# Substitutions in a minibinder against a Latilactobacillus universal stress protein

Target, a universal stress protein from Latilactobacillus: MADNYQRILVGLDGSTIAQQAFEEAVAVAKRNRAALFIASIVPDNEYASVAVGASMQMIDAETAEAEKRVHEATRYAEEHGVTKVVPIVRVADPRRALAETLPVDYHIDLIMLGITGKGVIQRLLVGSVAQYVSRHATTNVMLVKQRTLQEPVATEEK

Starting minibinder, 83 residues: MMEEKFFEIVKKLKKKLKKLVKNPVFYFDVSEDPPAFYVLFENKKGKLKRVDIADLSGDLDEIEKKLFKKARKAKKELEEEEQ

Backbone model:
């Protein structure tokens, strides 16, 4: 089943869960010898009410952070044996970019995301991006749960 | 086709470019018209600098020559700015 996927998109937003999804995507891409598309999306609709100069500074700063994030992720993926890596930074709505725009632009056959994103704490919830992508993407979606909430071995010791 | 050419360029040129600039990463952005191909690499302070690859339709040797010429120029300019 996982051997079918050749064009894998993974979203990075700086959260621990997104990092875990990314590391899983690297493992899948290595195993499948697939191309890995590493995307960090800078949300574009939160600054409509601020002055143009201030909103440009905020977007520039977030873009620089996103660039650093995908730059480091690309090096990680290459060091872990993925030979076809495409880093992506976009200023856009993350929901539409990951569900629709990027899968069309790059012919994605698997989207991998953390089940929650940046700013979601306290509880295990399905974040708004993950919900939107799962509902609206025509491409297969894999949601990665935070590993520290899993007990993979303890159930066998009973 | 252009994506396959991009991966060939990365495979051929990344190791050579690492000898000239710090931590280079190649980008292929199809959201631009025409699609953009470029390299980001780090200066001494860790800031990323961009060098565009103008044309992927040519011979890989010509692409290499143009990329390295631009990369040497960008590195020299960064060294002058950092002093």
């Amino acid at each position: 089943m996982a051997d079918n996927y050749q064009r894998i998109l993974v979203g990075l937003d700086g959260s621990t869960i997104a990092q875990q999804a990314f590391e899983e995507a690297v493992a899948v891409a290595k195993r499948n010898r697939a191309a890995l598309f590493i995307a960090s999306i800078v949300p574009d609709n939160e600054y409509a009410s601020v002055a143009v100069g201030a909103s440009m500074q905020m977007i520039d700063a977030e873009t620089a952070e996103a660039e650093k994030r995908v730059h480091e992720a690309t090096r990680y993926a290459e060091e872990h044996g993925v030979t076809k890596v495409v880093p992506i930074v976009r200023v856009a709505d993350p929901r539409r970019a990951l569900a629709e725009t990027l899968p069309v632009d790059y012919h994605i056959d698997l989207i991998m995301l953390g089940i929650t994103g940046k700013g979601v704490i306290q509880r295990l919830l399905v974040g708004s991006v993950a919900q939107y992508v799962s509902r609206h993407a025509t491409t297969n979606v894999m949601l990665v749960k935070q590993r520290t909430l899993q007990e993979p071995v303890a159930t066998e010791e009973k | 086709m252009m994506e396959e050419k991009f991966f060939e360029i990365v495979k051929k040129l990344k190791k050579k470019l690492k000898k000239l600039v710090k931590n280079p990463v190649f980008y292929f952005d199809v959201s631009e018209d025409p699609p953009a191909f470029y390299v980001l690499f780090e200066n001494k302070k860790g800031k990323l600098k961009r060098v565009d690859i103008a044309d992927l339709s040519g011979d890989l040797d010509e692409i290499e020559k143009k990329l390295f010429k631009k990369a040497r120029k960008a590195k020299k300019e960064l060294e002058e700015e950092e002093q």

The site spans a target helix (E67 to E78), neighbouring strands bearing R7 and K84 to R90, and a helical patch at D105 and Y106. The binder meets it mainly through its first helix, first strand and adjoining loops. All structures and binding effects described here are computational predictions, not measurements.

Each round modifies the parent sequence, meaning the best design so far. Below, residues belong to the binder unless marked as the target's.

## Round 1: F7P, V25I and Y27F

Together, F7P, V25I and Y27F are predicted to weaken binding greatly. In the parent, F7 rests against target K84 and V86, V25 against target H71, T74 and R75, and Y27 against target V70 and P87. The variant has no reliable bound model. Proline may disrupt the first helix, but its effect is inseparable from the strand substitutions.

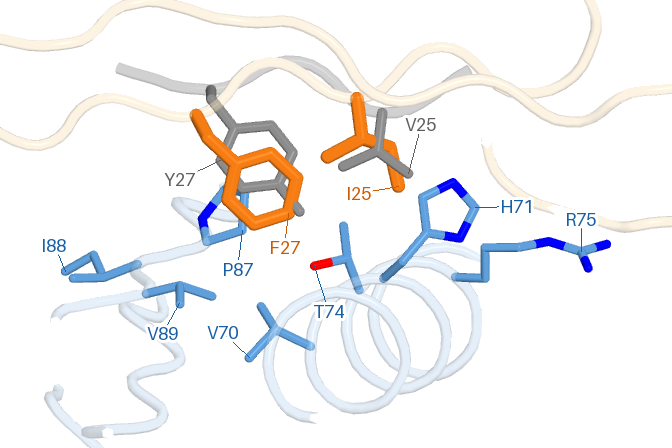
Y27F and V25I near target V70, H71, T74 and P87, with old side chains gray, new ones orange and target residues blue. Each close-up shows one of several predicted models, with close polar atoms joined by dashes; only those that persist from model to model count as bonds in the text.

## Round 2: E4K, V30A and L78F

Predicted affinity is essentially unchanged by E4K, V30A and L78F, so the parent sequence stays. Loop residue A30 retains valine's contacts with target D105 and Y106, including a backbone hydrogen bond to the latter, which F28 now also lies against. Helical positions 4 and 78 form no persistent target contact before or after.

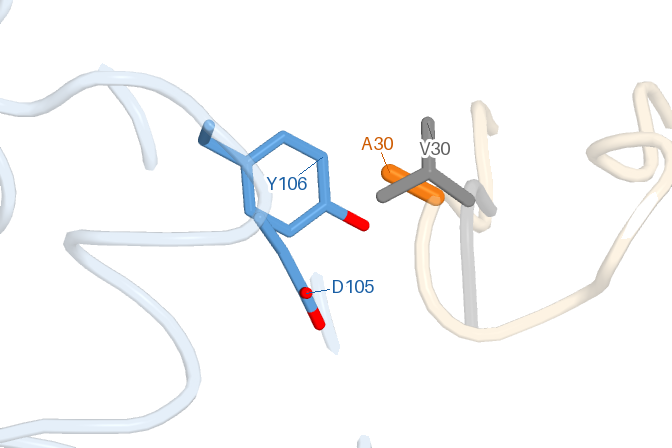
V30A beside target D105 and Y106.

## Round 3: F26L

F26L, in the first strand, decreases predicted affinity. Either side chain only grazes target P87. L40 and L48 gain contacts with the target helix, while K14 stops packing against target E78. The ring may support the binder's own fold.

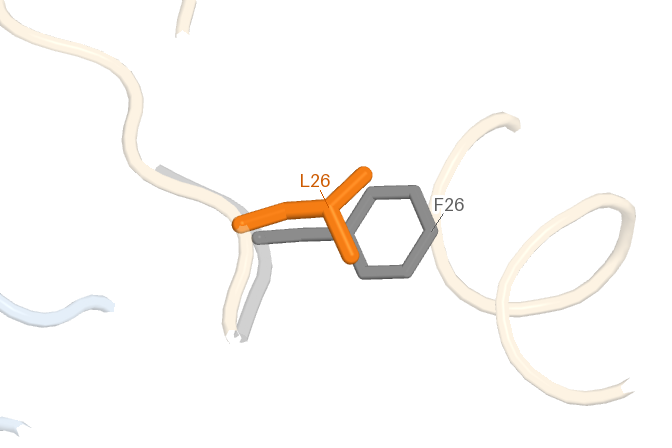
F26L, with no target residue close enough to draw.

## Round 4: L13N

L13N, in the first helix, is predicted to strengthen binding and enters the parent sequence. Neither residue steadily touches the target. L40 gains contact with target E67, but the contacts do not clearly explain the improvement.

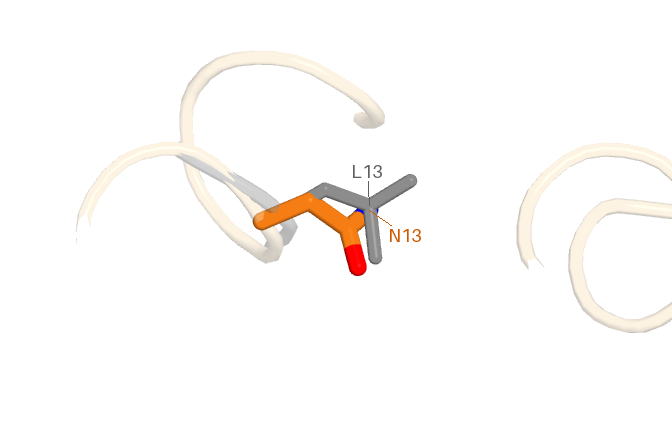
L13N, with no target residue within drawing range.

## Round 5: F7D

Predicted affinity decreases sharply with F7D. Aspartate forms a salt bridge with target K84, as does E3, but gives up phenylalanine's contact with target V86. K14 also loses its packing against target E78. Charge pairing apparently cannot replace a ring covering valine and the nonpolar stem of lysine.

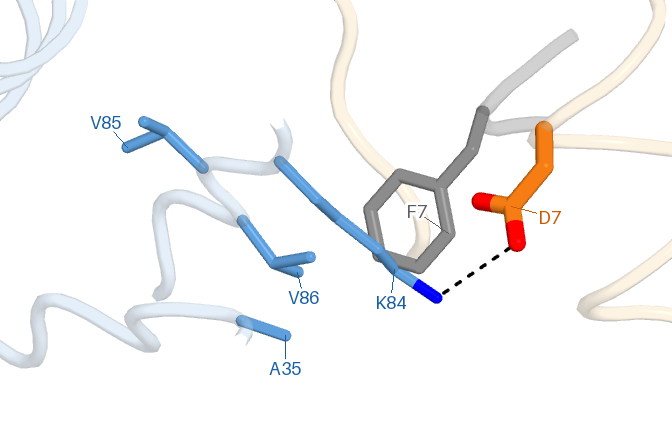
F7D with target A35, K84, V85 and V86.

## Round 6: S31W

The loop substitution S31W is predicted to weaken binding substantially. Serine scarcely reaches target R90, whereas tryptophan lies against target R90, T101 and L102 and hydrogen-bonds to target D105. These added contacts do not explain the loss, though accommodating the ring might strain the loop.

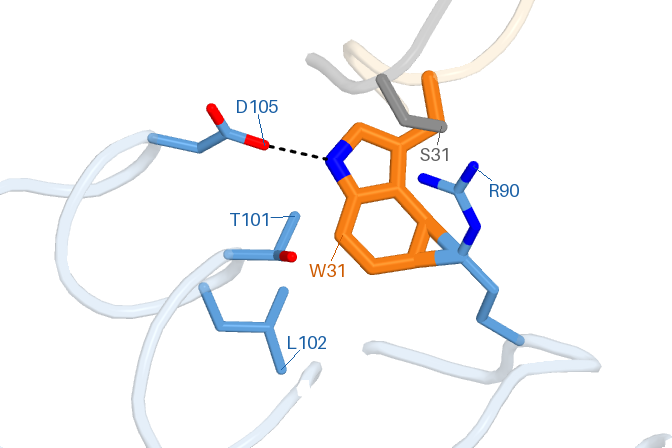
S31W among target R90, T101, L102 and D105.

## Round 7: D29N

D29N, in the first strand, greatly decreases predicted affinity. The salt bridge to target R90 gives way to a hydrogen bond and packing, and S31 gains a hydrogen bond to target D105. Since asparagine is similar in size to aspartate, the negative charge is probably what matters.

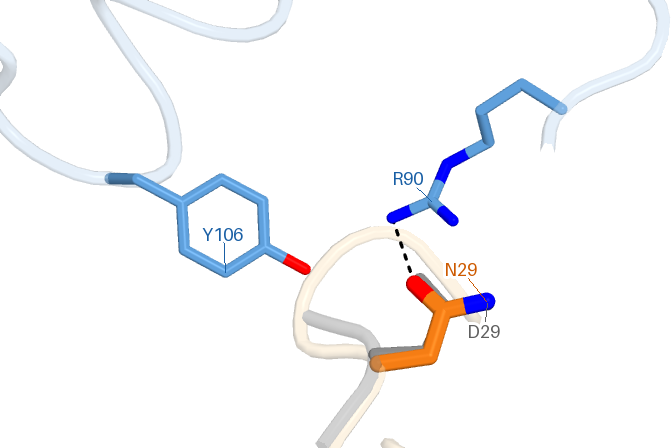
D29N beside target R90 and Y106.

## Round 8: K14H, V25S and F26D

Combining K14H, V25S and F26D is predicted to weaken binding severely. In the parent, K14 pairs with target E78, V25 sits on the target helix and F26 brushes target P87. The variant cannot be placed reliably. A more polar first strand may compromise both fold and interface, although no substitution is isolated.

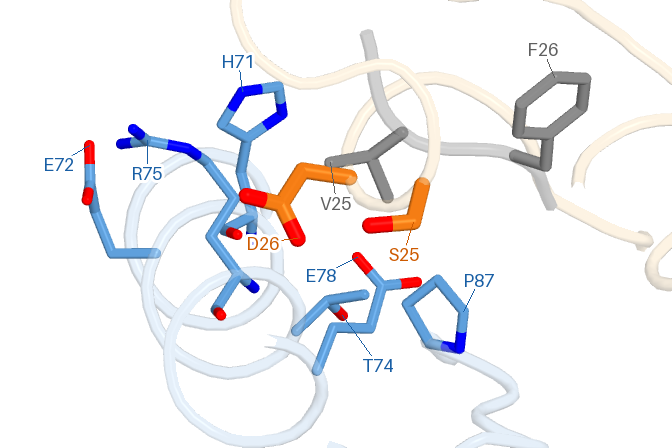
V25S and F26D superimposed on the parent pose, near target H71, T74, R75 and P87.

## Round 9: K14Y

With K14Y, in the first helix, predicted affinity falls steeply. Lysine packs against target E78 and forms a salt bridge with it, while tyrosine hardly meets it. Losing this interaction seems to outweigh a new contact between V25 and target P87.

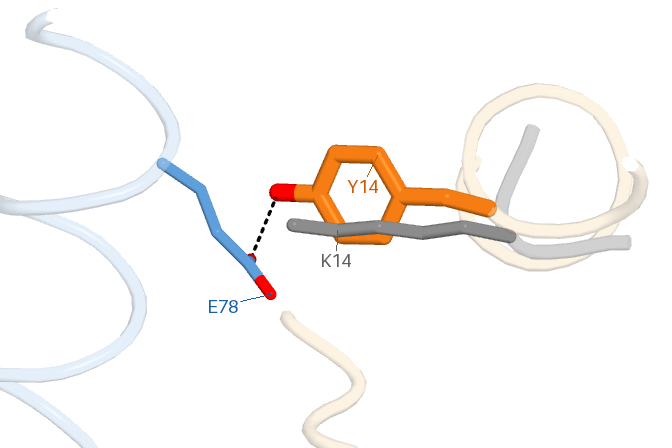
K14Y beside target E78.

## Round 10: L48Y

L48Y, in the third strand, is predicted to weaken binding. Tyrosine keeps leucine's contacts with target E67 and H71 and adds target K68, while V25 and Y27 also gain contacts. However, N23 loses its hydrogen bonds to target H71 and R75, suggesting that the larger side chain unsettles that loop.

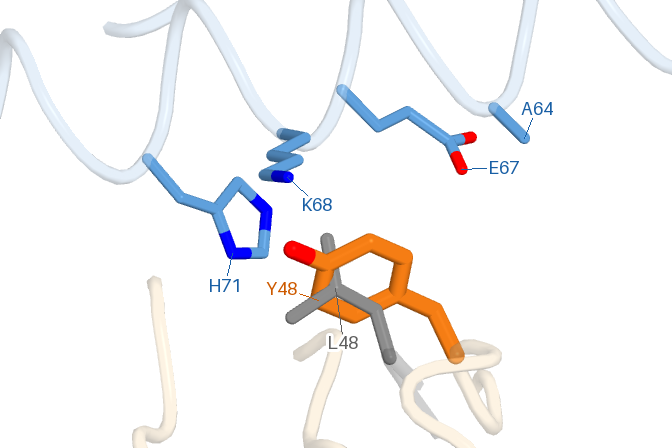
L48Y with target A64, E67, K68 and H71.

## Round 11: P24Q

A large decrease in predicted affinity follows P24Q. Proline has no lasting target contact, yet glutamine leaves the binder without a dependable placement. Proline's rigidity may shape the loop that positions N23 and V25.

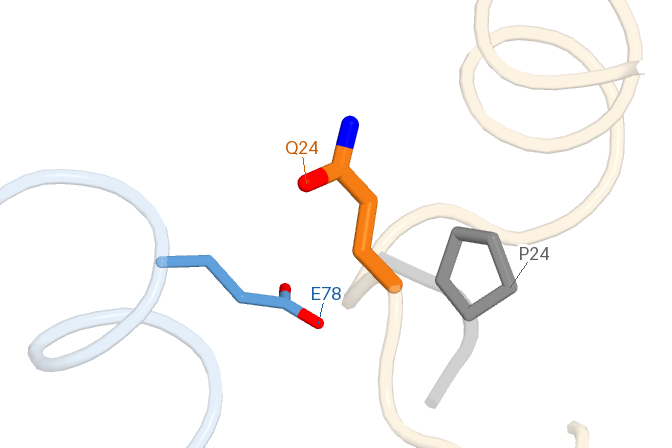
P24Q superimposed on the parent pose, near target E78.

## Round 12: Y27W

Predicted affinity increases with Y27W, which joins L13N in the parent sequence. Tryptophan preserves tyrosine's contacts with target V70 and P87 and extends to target E67, I88 and V89. Its broader ring probably fills the largely nonpolar space between target helix and strand better, offsetting V30's lost backbone hydrogen bond to target Y106.

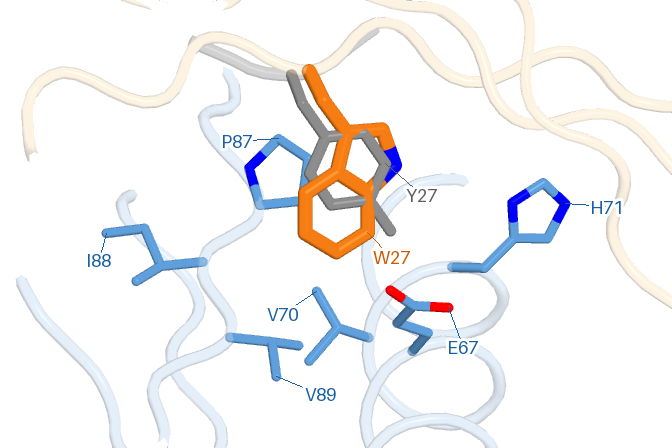
Y27W among target E67, V70, H71, P87, I88 and V89.

## Round 13: D29W

D29W is predicted to weaken binding greatly. It removes the carboxylate that pairs with target R90, and no convincing complex emerges. As with D29N, lost charge is a likely cause, here perhaps compounded by bulk.

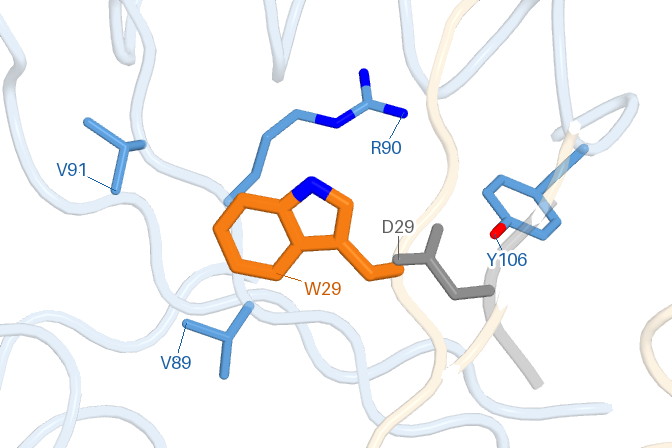
D29W near target V89, R90, V91 and Y106.

## Round 14: E3F

E3F, early in the first helix, sharply lowers predicted affinity. Glutamate forms a salt bridge with target R7, which phenylalanine cannot reproduce, and the variant's placement is uncertain. This pair may anchor the end of the helix.

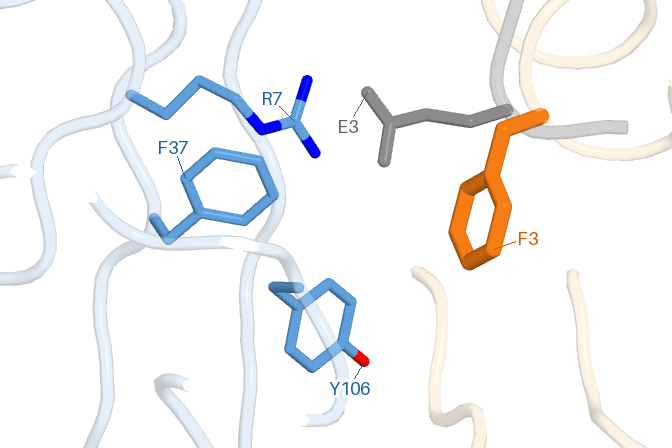
E3F superimposed on the parent pose, near target R7, F37 and Y106.

## Round 15: F7V, L40Q and F41L

Predicted binding is far weaker with F7V, L40Q and F41L. In the parent, F7 covers target K84 and V86, while on the second strand L40 meets target E67 and F41 skims target H71. No trustworthy bound model results. Losing the F7 ring may contribute, as with F7D, but the other substitutions could matter too.

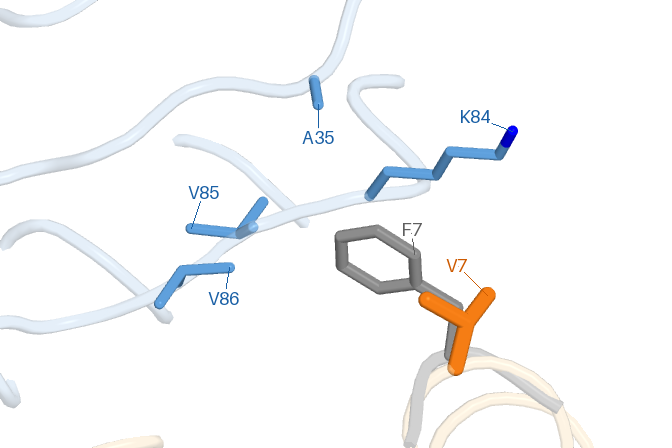
F7V superimposed on the parent pose, near target A35, K84, V85 and V86.

## Round 16: N23W

The loop substitution N23W substantially decreases predicted affinity. The backbone hydrogen bond to target H71 and packing against target R75 survive, but the hydrogen bond to that arginine disappears. V25 also loses the arginine, and E42 exchanges its hydrogen bond to target H71 for packing there and a salt bridge with target R75. A compact polar side chain appears to suit this network better.

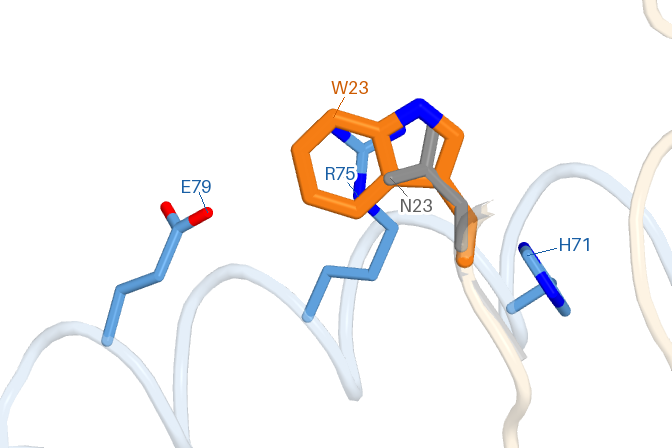
N23W beside target H71, R75 and E79.

## Round 17: E3D, D29W and V30N

Jointly, E3D, D29W and V30N are predicted to weaken binding severely. The original residues engage target R7, R90 and Y106, respectively, whereas the variant has no credible bound arrangement. D29W is strongly unfavourable alone and could suffice to explain this.

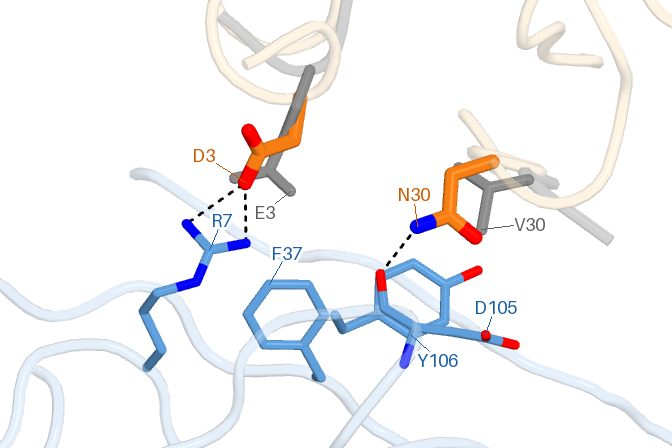
V30N and E3D with target R7, F37, D105 and Y106.

## Round 18: E4D, V30P and L78V

E4D, V30P and L78V together increase predicted affinity and are retained. Valine at position 30 rests on target Y106, whereas proline only brushes it and target R90. Positions 4 and 78 still lack steady target contacts. Elsewhere, M1 now meets target R7 and H107, and M2 meets target Y106. These new contacts at the binder's N-terminus may underlie the gain, which cannot be assigned to any one substitution.

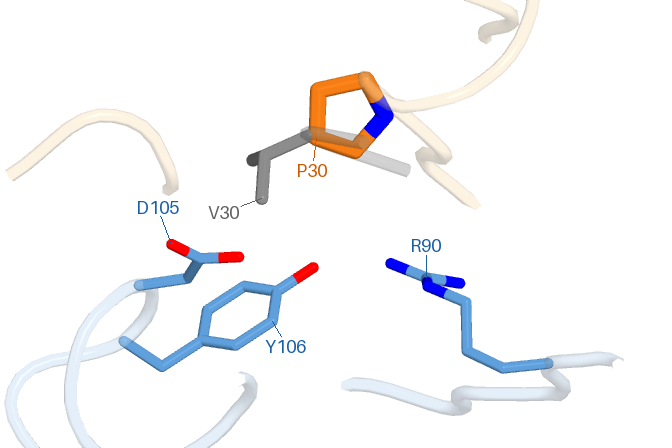
V30P near target R90, D105 and Y106.

## The final design

The best design carries E4D, L13N, Y27W, V30P and L78V. It has a confidently modelled interface and is predicted to bind much more strongly than the starting design.

Final sequence: MMEDKFFEIVKKNKKKLKKLVKNPVFWFDPSEDPPAFYVLFENKKGKLKRVDIADLSGDLDEIEKKLFKKARKAKKEVEEEEQ

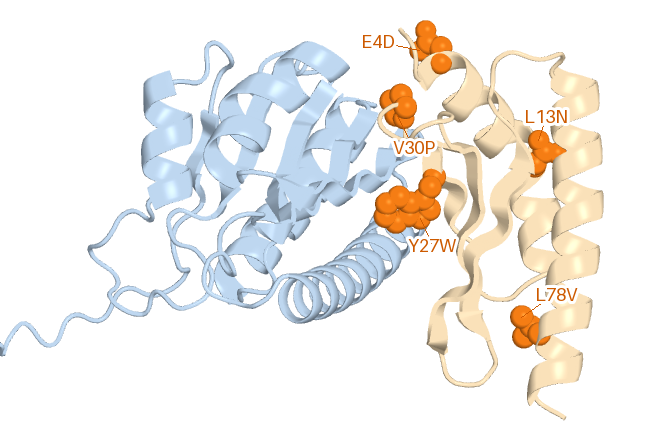
The final complex, with the target pale blue, the binder pale orange and side chains that differ from the start as orange spheres.

## What the target wants from a binder

The predictions favour nonpolar anchors flanked by charge pairs. Tryptophan at position 27 spans target V70 and P87 to V89, and phenylalanine at position 7 covers target A35, K84 and V86. Acidic residues at positions 3 and 29 pair with target R7 and R90. Lysine is preferred to tyrosine at position 14, although its salt bridge with target E78 is not among the final contacts.

Along the target helix, the favoured design keeps a hydrogen-bonding asparagine at 23, proline at 24 and aliphatic side chains at 25 and 48. Position 30 is more permissive, accepting alanine or proline in the combinations tried.

The predictions argue against neutralising E3 or D29, removing the rings of F7, P24 or F26, and placing large aromatics at 23, 31 or 48, even where they add contacts.